Shaping a minibinder against NAD(P)H-dependent oxidoreductase subunit E

The target is NAD(P)H-dependent oxidoreductase subunit E from the Terrabacteria group, or possibly one domain of it. The site under the starting design, a helical minibinder of 82 residues, mixes aromatic and aliphatic side chains with polar groups.

Target sequence: MANHKEPTDKDILDAIENQPKISKITVLSSLLAISNKFHYIPKKAVEIVAKYNDKTVNDVWGVASFYTNFRFTPPGDITLDICWGPTCHILGSQKILKEVHGLLGINQEGETKDGKVTLRYSTCLGACSQGPVFAIDHKLFGKASLSKIKEKISDI

Starting binder: GPSEEELLANNPYAQIVKREFNRLIAKYKFMKDLDLQKKIIKKEIKKYIKKLIKEYPMSEEEKKLIKLRFKRIKKILDIMLN

Every structure and outcome here is computed rather than measured. Each trial is built on, and compared with, the best design so far, called the reference. At first this is the starting binder.

1. If F21->Y is tested, it should come out behind the reference. Binder F21, on helix 2, rests against target F66. Tyrosine adds only a hydroxyl, yet the variant has no reliable predicted placement. The hydroxyl may be costly to bury without a hydrogen-bond partner.

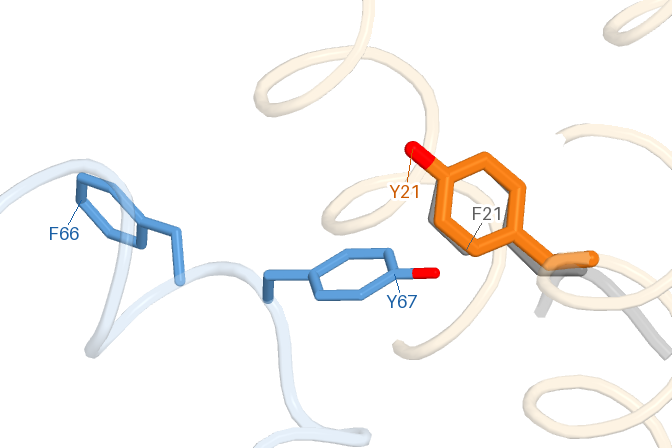
F21->Y beside target F66 and Y67, with the old side chain in gray, the new one in orange and target residues in blue. Only one of the repeated predictions is pictured each time, with dashes for its possible hydrogen bonds; the text goes by what most predictions agree on, which may be fewer bonds.

2. With F21->Y/P57->A in place, the binder is predicted to underperform the reference. The same tyrosine now comes with the loss of a loop proline that lies against target H89. The pose is again uncertain, so alanine offers no rescue, though its own effect is unclear.

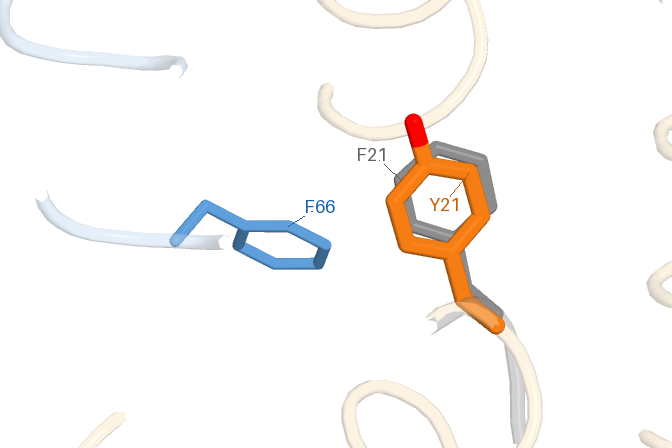
The F21->Y substitution near target F66.

3. Our model estimates that K18->L/N22->V diminishes binding. On helix 2, binder K18 hydrogen-bonds to the backbone of target S65 and contacts target F66 and T68, while binder N22 hydrogen-bonds to target Y67 and T68. Neither new side chain can hydrogen-bond, which may be why no clear pose emerges, but the two effects cannot be separated.

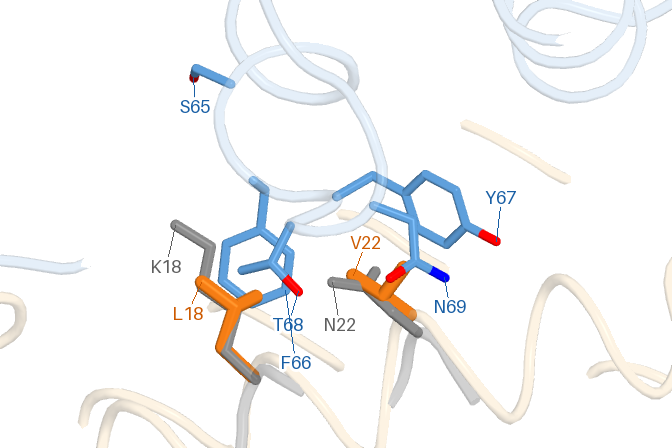
K18->L/N22->V laid onto the earlier pose, with target S65 through N69.

4. Consider I79->F, which is expected to worsen binding. Binder I79, on helix 4, fits against target D59 and V63. The variant cannot be placed with confidence, perhaps because a broad, rigid ring needs more room than this target helix allows.

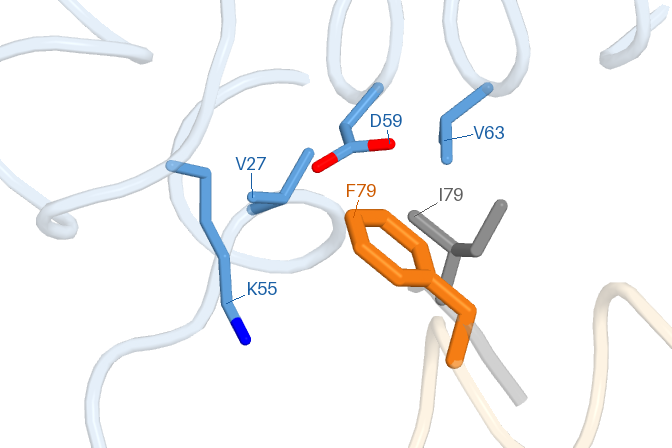
I79->F among target V27, K55, D59 and V63.

5. If I25->L is tested, it should fall behind the reference. Binder I25, on helix 2, nestles against target L28 and Y67. Leucine is just as large and greasy but branches at a different carbon. It leaves the pose unresolved, suggesting that shape matters here.

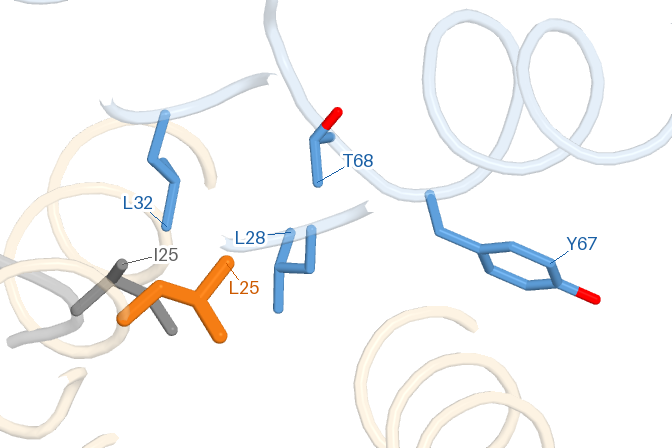
I25->L with target L28, L32, Y67 and T68.

6. With F21->M/A26->G in place, the binder is expected to do worse than the reference. Methionine replaces the ring against target F66 with a flexible chain, and glycine removes a methyl that grazes target Y67. No dependable pose results. Poorer packing or a looser helix 2 could each be responsible.

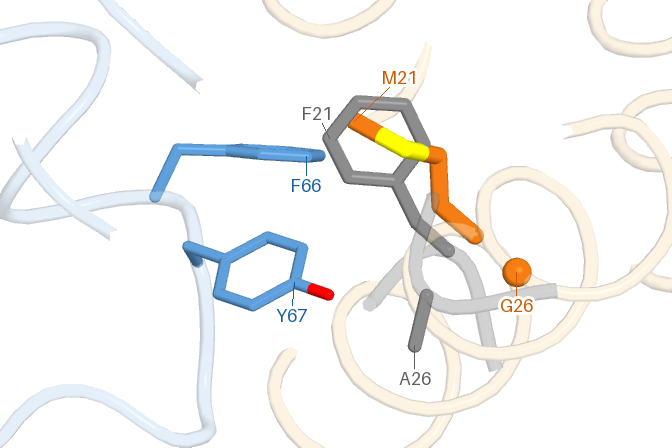
F21->M/A26->G next to target F66 and Y67.

7. Our model estimates that K18->M/I73->L weakens binding. Binder K18 and I73 reach target F66 from helices 2 and 4. One substitution removes the amine available to the target S65 backbone, and the other reshapes a hydrophobic contact. Either might explain the loss, and the new arrangement is too uncertain to read.

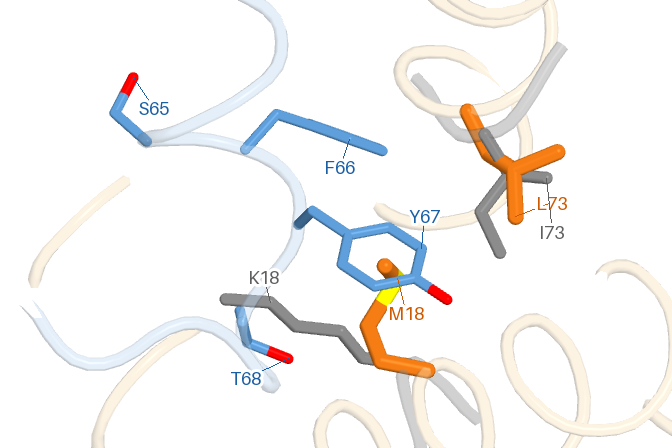
K18->M/I73->L with target S65, F66, Y67 and T68.

8. Consider I25->E, which is predicted to worsen binding. It puts a carboxylate where isoleucine meets target L28 and Y67, and the binder finds no settled position. Burying a charge is probably costly, although the leucine result suggests that being hydrophobic is not enough either.

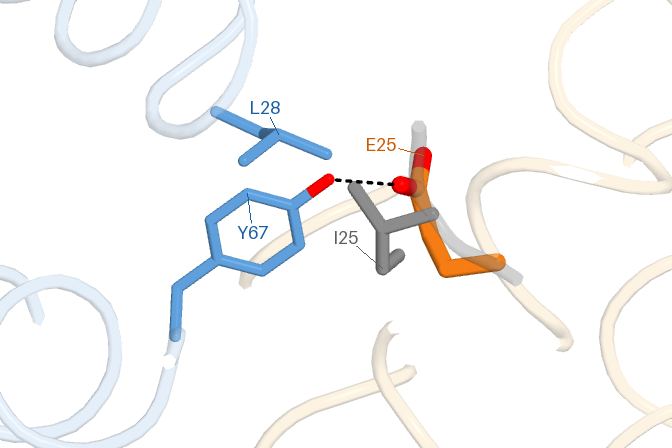
I25->E beside target L28 and Y67.

9. If N22->Y is tested, it should trail the reference. The binder's compact asparagine hydrogen-bonds with the target loop carrying Y67 and T68. Tyrosine is much longer and probably cannot reproduce that geometry, though there is no trustworthy pose to confirm it.

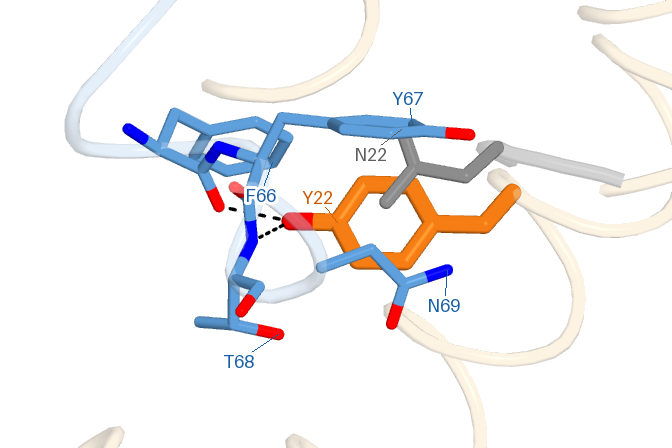
N22->Y alongside target F66, Y67, T68 and N69.

10. With Y48->F in place, the binder is predicted to roughly match the reference. Binder Y48, on helix 3, only brushes target T123, and phenylalanine makes no lasting target contact. The hydroxyl seems to matter little, and the starting design remains the reference.

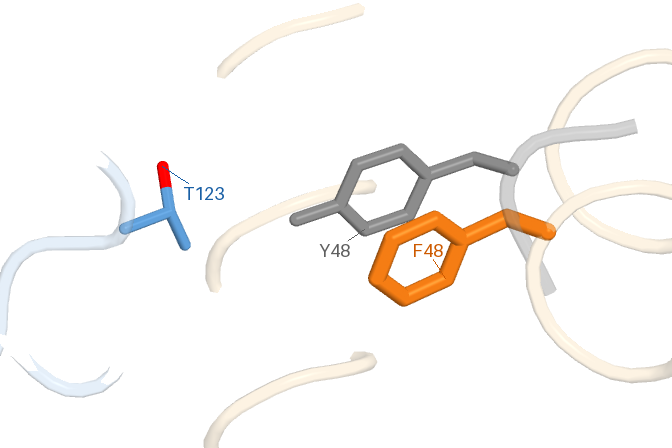
Y48->F near target T123.

11. Our model estimates that Y48->E boosts binding, and this variant becomes the reference. Glutamate gives up the faint touch on target T123 and finds no regular partner. Elsewhere, binder M80 gains a backbone-to-backbone hydrogen bond with target V27, while binder N10, P12 and Y13 lose contacts with target N107, L97 and W84, respectively. Since phenylalanine changes little, the charge or the loss of the ring may alter how the binder sits. Local contacts do not explain the gain.

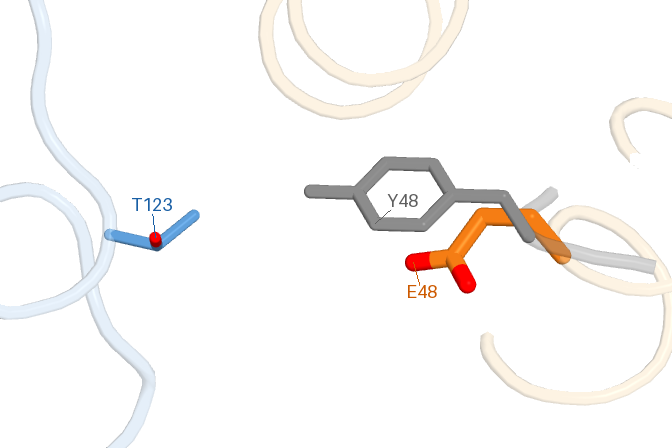
Y48->E near target T123.

12. Consider I73->F, which is expected to worsen binding sharply. Binder I73 is one of several side chains gathered around target F66. Aromatic rings often pair well, but here the variant has no convincing pose, possibly because another ring overfills the space.

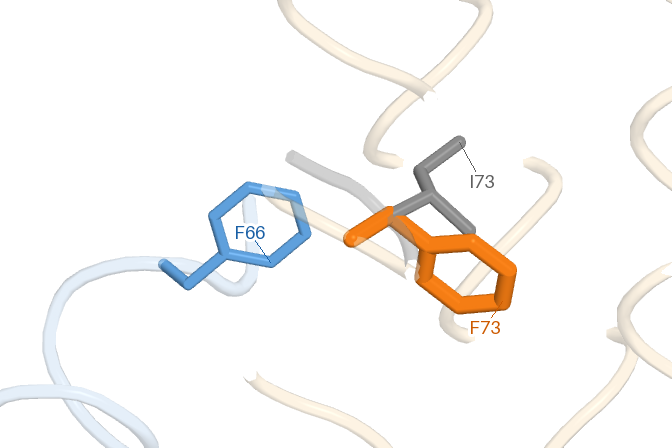
I73->F beside target F66.

13. If A26->D is tested, it should come out ahead of the reference. On helix 2, alanine only skims target Y67 and N69, whereas aspartate hydrogen-bonds to target Y67. A short acceptor plausibly suits this polar rim of the hydrophobic patch. The substitution joins Y48->E in the reference.

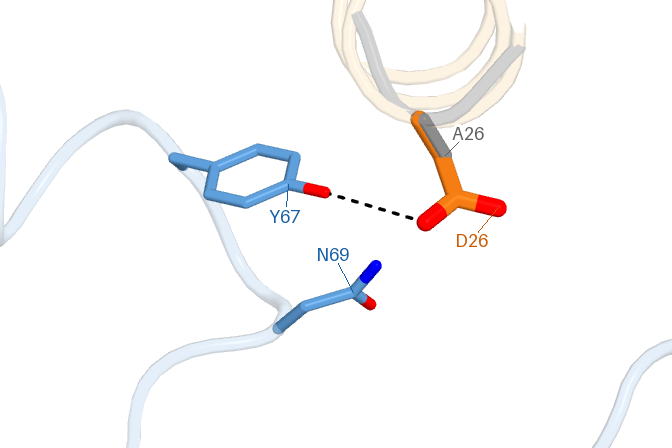
A26->D with target Y67 and N69, the old binder laid onto the new pose.

14. With F21->I in place, the binder is predicted to fall far short of the reference. Isoleucine still meets target F66, but the binder shifts. Binder I25 and L34 lose contact with target L28 and K24, respectively, and binder M80 loses its backbone bond to target V27. New contacts from binder P12 to target W84, L97 and Y121 do not compensate. The flat, nonpolar ring may help seat the whole interface.

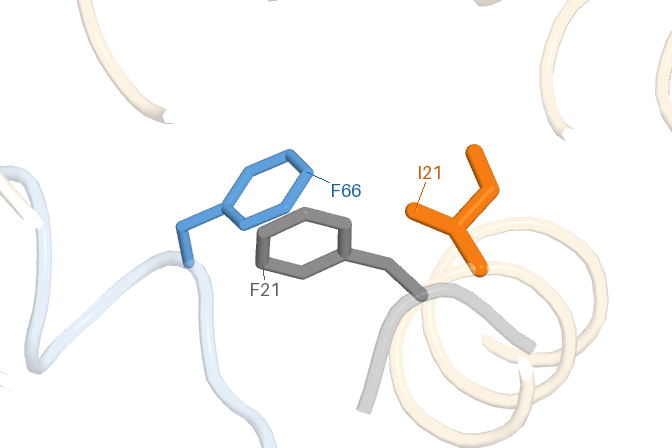
F21->I at target F66, the old binder laid onto the new pose.

15. Our model estimates that Q37->M/F70->Y strengthens binding, so both are carried forward. On helix 3, methionine makes the same glancing contact with target L28 as glutamine. Binder position 70, on helix 4, has no consistent target contact before or after. Binder D26 gains a hydrogen bond to target N69, which suggests an indirect effect that cannot be assigned to either substitution alone.

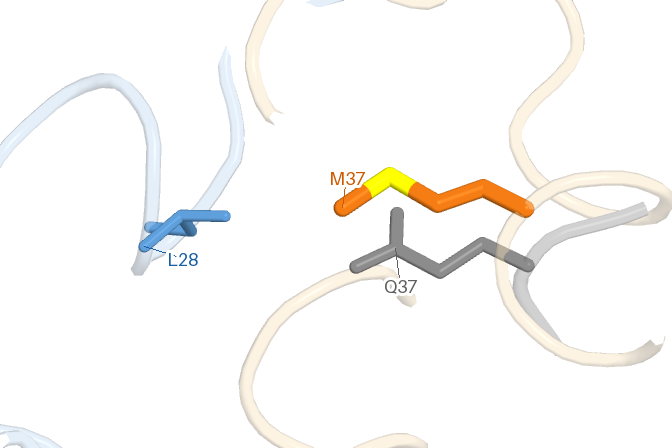
Q37->M near target L28.

16. Consider E60->K, which is expected to leave binding about the same. Neither side chain at this helix 4 position stays in touch with the target, which probably explains why even a charge reversal is tolerated. The reference keeps E60.

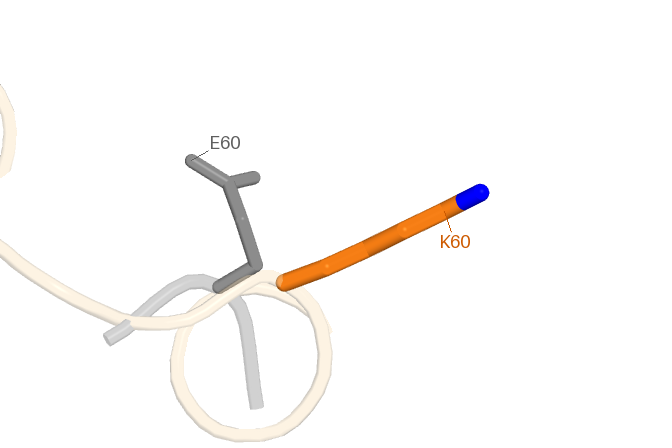
E60->K, with no target residue close enough to draw.

17. If A9->W is tested, it should come out about level with the reference. Binder A9, on helix 1, has no persistent target contact by this stage, and tryptophan only just reaches target Y121. The extra bulk apparently adds little useful packing, and it is not kept.

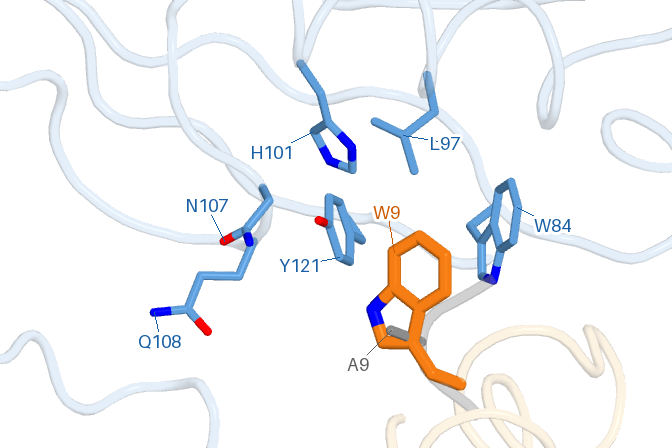
A9->W with target W84, L97, H101, N107, Q108 and Y121.

18. With K18->V/L81->T in place, the binder is predicted to underperform the reference by a wide margin. Valine retains contact with target F66, but threonine, at the end of helix 4, trades leucine's packing against target L28 for light touches on target K24 and T26. The binder moves, and its R72, I76 and N82 gain contacts with target F66, G62 and K55, respectively. As in trial 14, binder L34 leaves target K24 and binder M80 loses its bond to target V27. Those losses may matter, but either substitution could cause them.

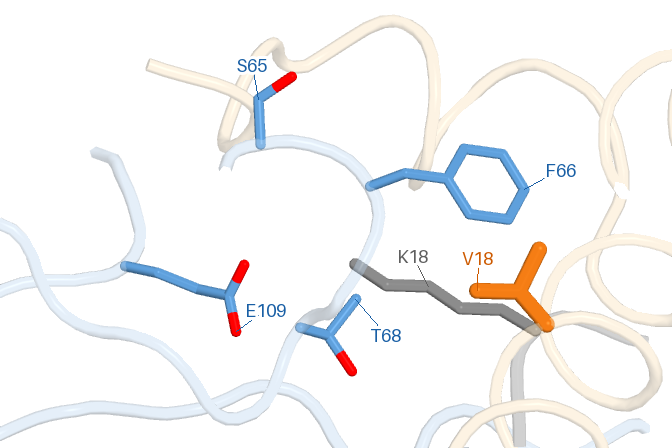
K18->V with target S65, F66, T68 and E109.

19. Our model estimates that I25->H/K32->G greatly diminishes binding. Histidine brings a polar ring to the contact with target L28 and Y67, while glycine replaces a loop lysine at the fringe of target K21, I22 and S23. The binder's placement becomes uncertain. This fits the earlier sensitivity of binder position 25, although a floppier loop could also contribute.

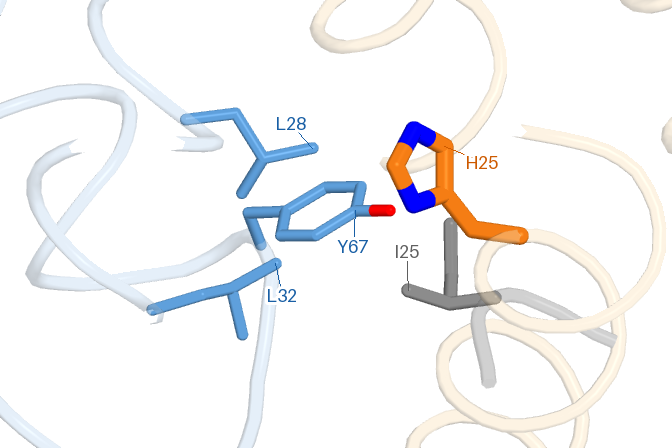
I25->H among target L28, L32 and Y67.

The best design overall comes from trial 15 and carries A26->D/Q37->M/Y48->E/F70->Y. It is predicted to be far better than the start, and its interface is modelled with confidence.

Final binder: GPSEEELLANNPYAQIVKREFNRLIDKYKFMKDLDLMKKIIKKEIKKEIKKLIKEYPMSEEEKKLIKLRYKRIKKILDIMLN

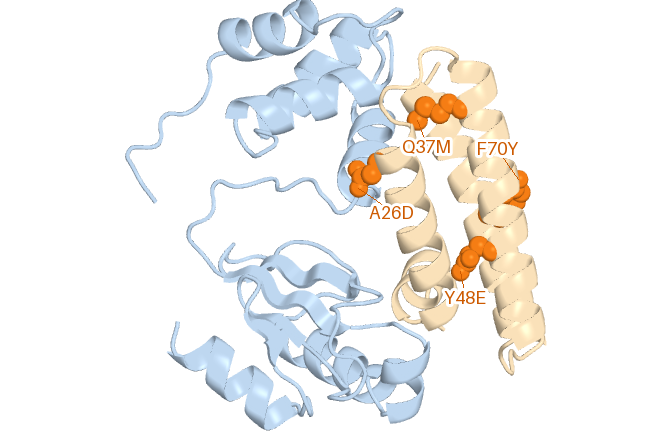
The final complex, with the target in pale blue, the binder in pale orange and side chains that differ from the start as orange spheres.

The predictions favor a binder that covers target F66, Y67, L28 and V63 using helices 2 and 4. Binder K18, F21, R69, I73 and I76 surround target F66, binder I25 spans target L28 and Y67, and binder I79, M80 and L81 extend the hydrophobic surface across target V63 and L28. Among the side chains tried, the preference is for phenylalanine at binder position 21 and isoleucine at 25, 73 and 79. Keeping binder K18 and L81 also looks prudent, though they are changed only in paired substitutions.

Around this core, the predictions favor short polar side chains and backbone pairing. Binder N22 and D26 hydrogen-bond along target F66 to N69, and the backbone of binder M80 pairs with target V27 and L28. The starting contacts around target W84, H89 and Y121 appear dispensable. Binder E48 and the M37/Y70 pair are favored for reasons that direct contacts leave unexplained.

The changes to avoid, by these predictions, are aromatic bulk at binder positions 22, 73 and 79, and altered shape or added polarity at 21 and 25. The modelled gains come from keeping the hydrophobic core of the interface intact and adjusting positions at its rim or beyond it.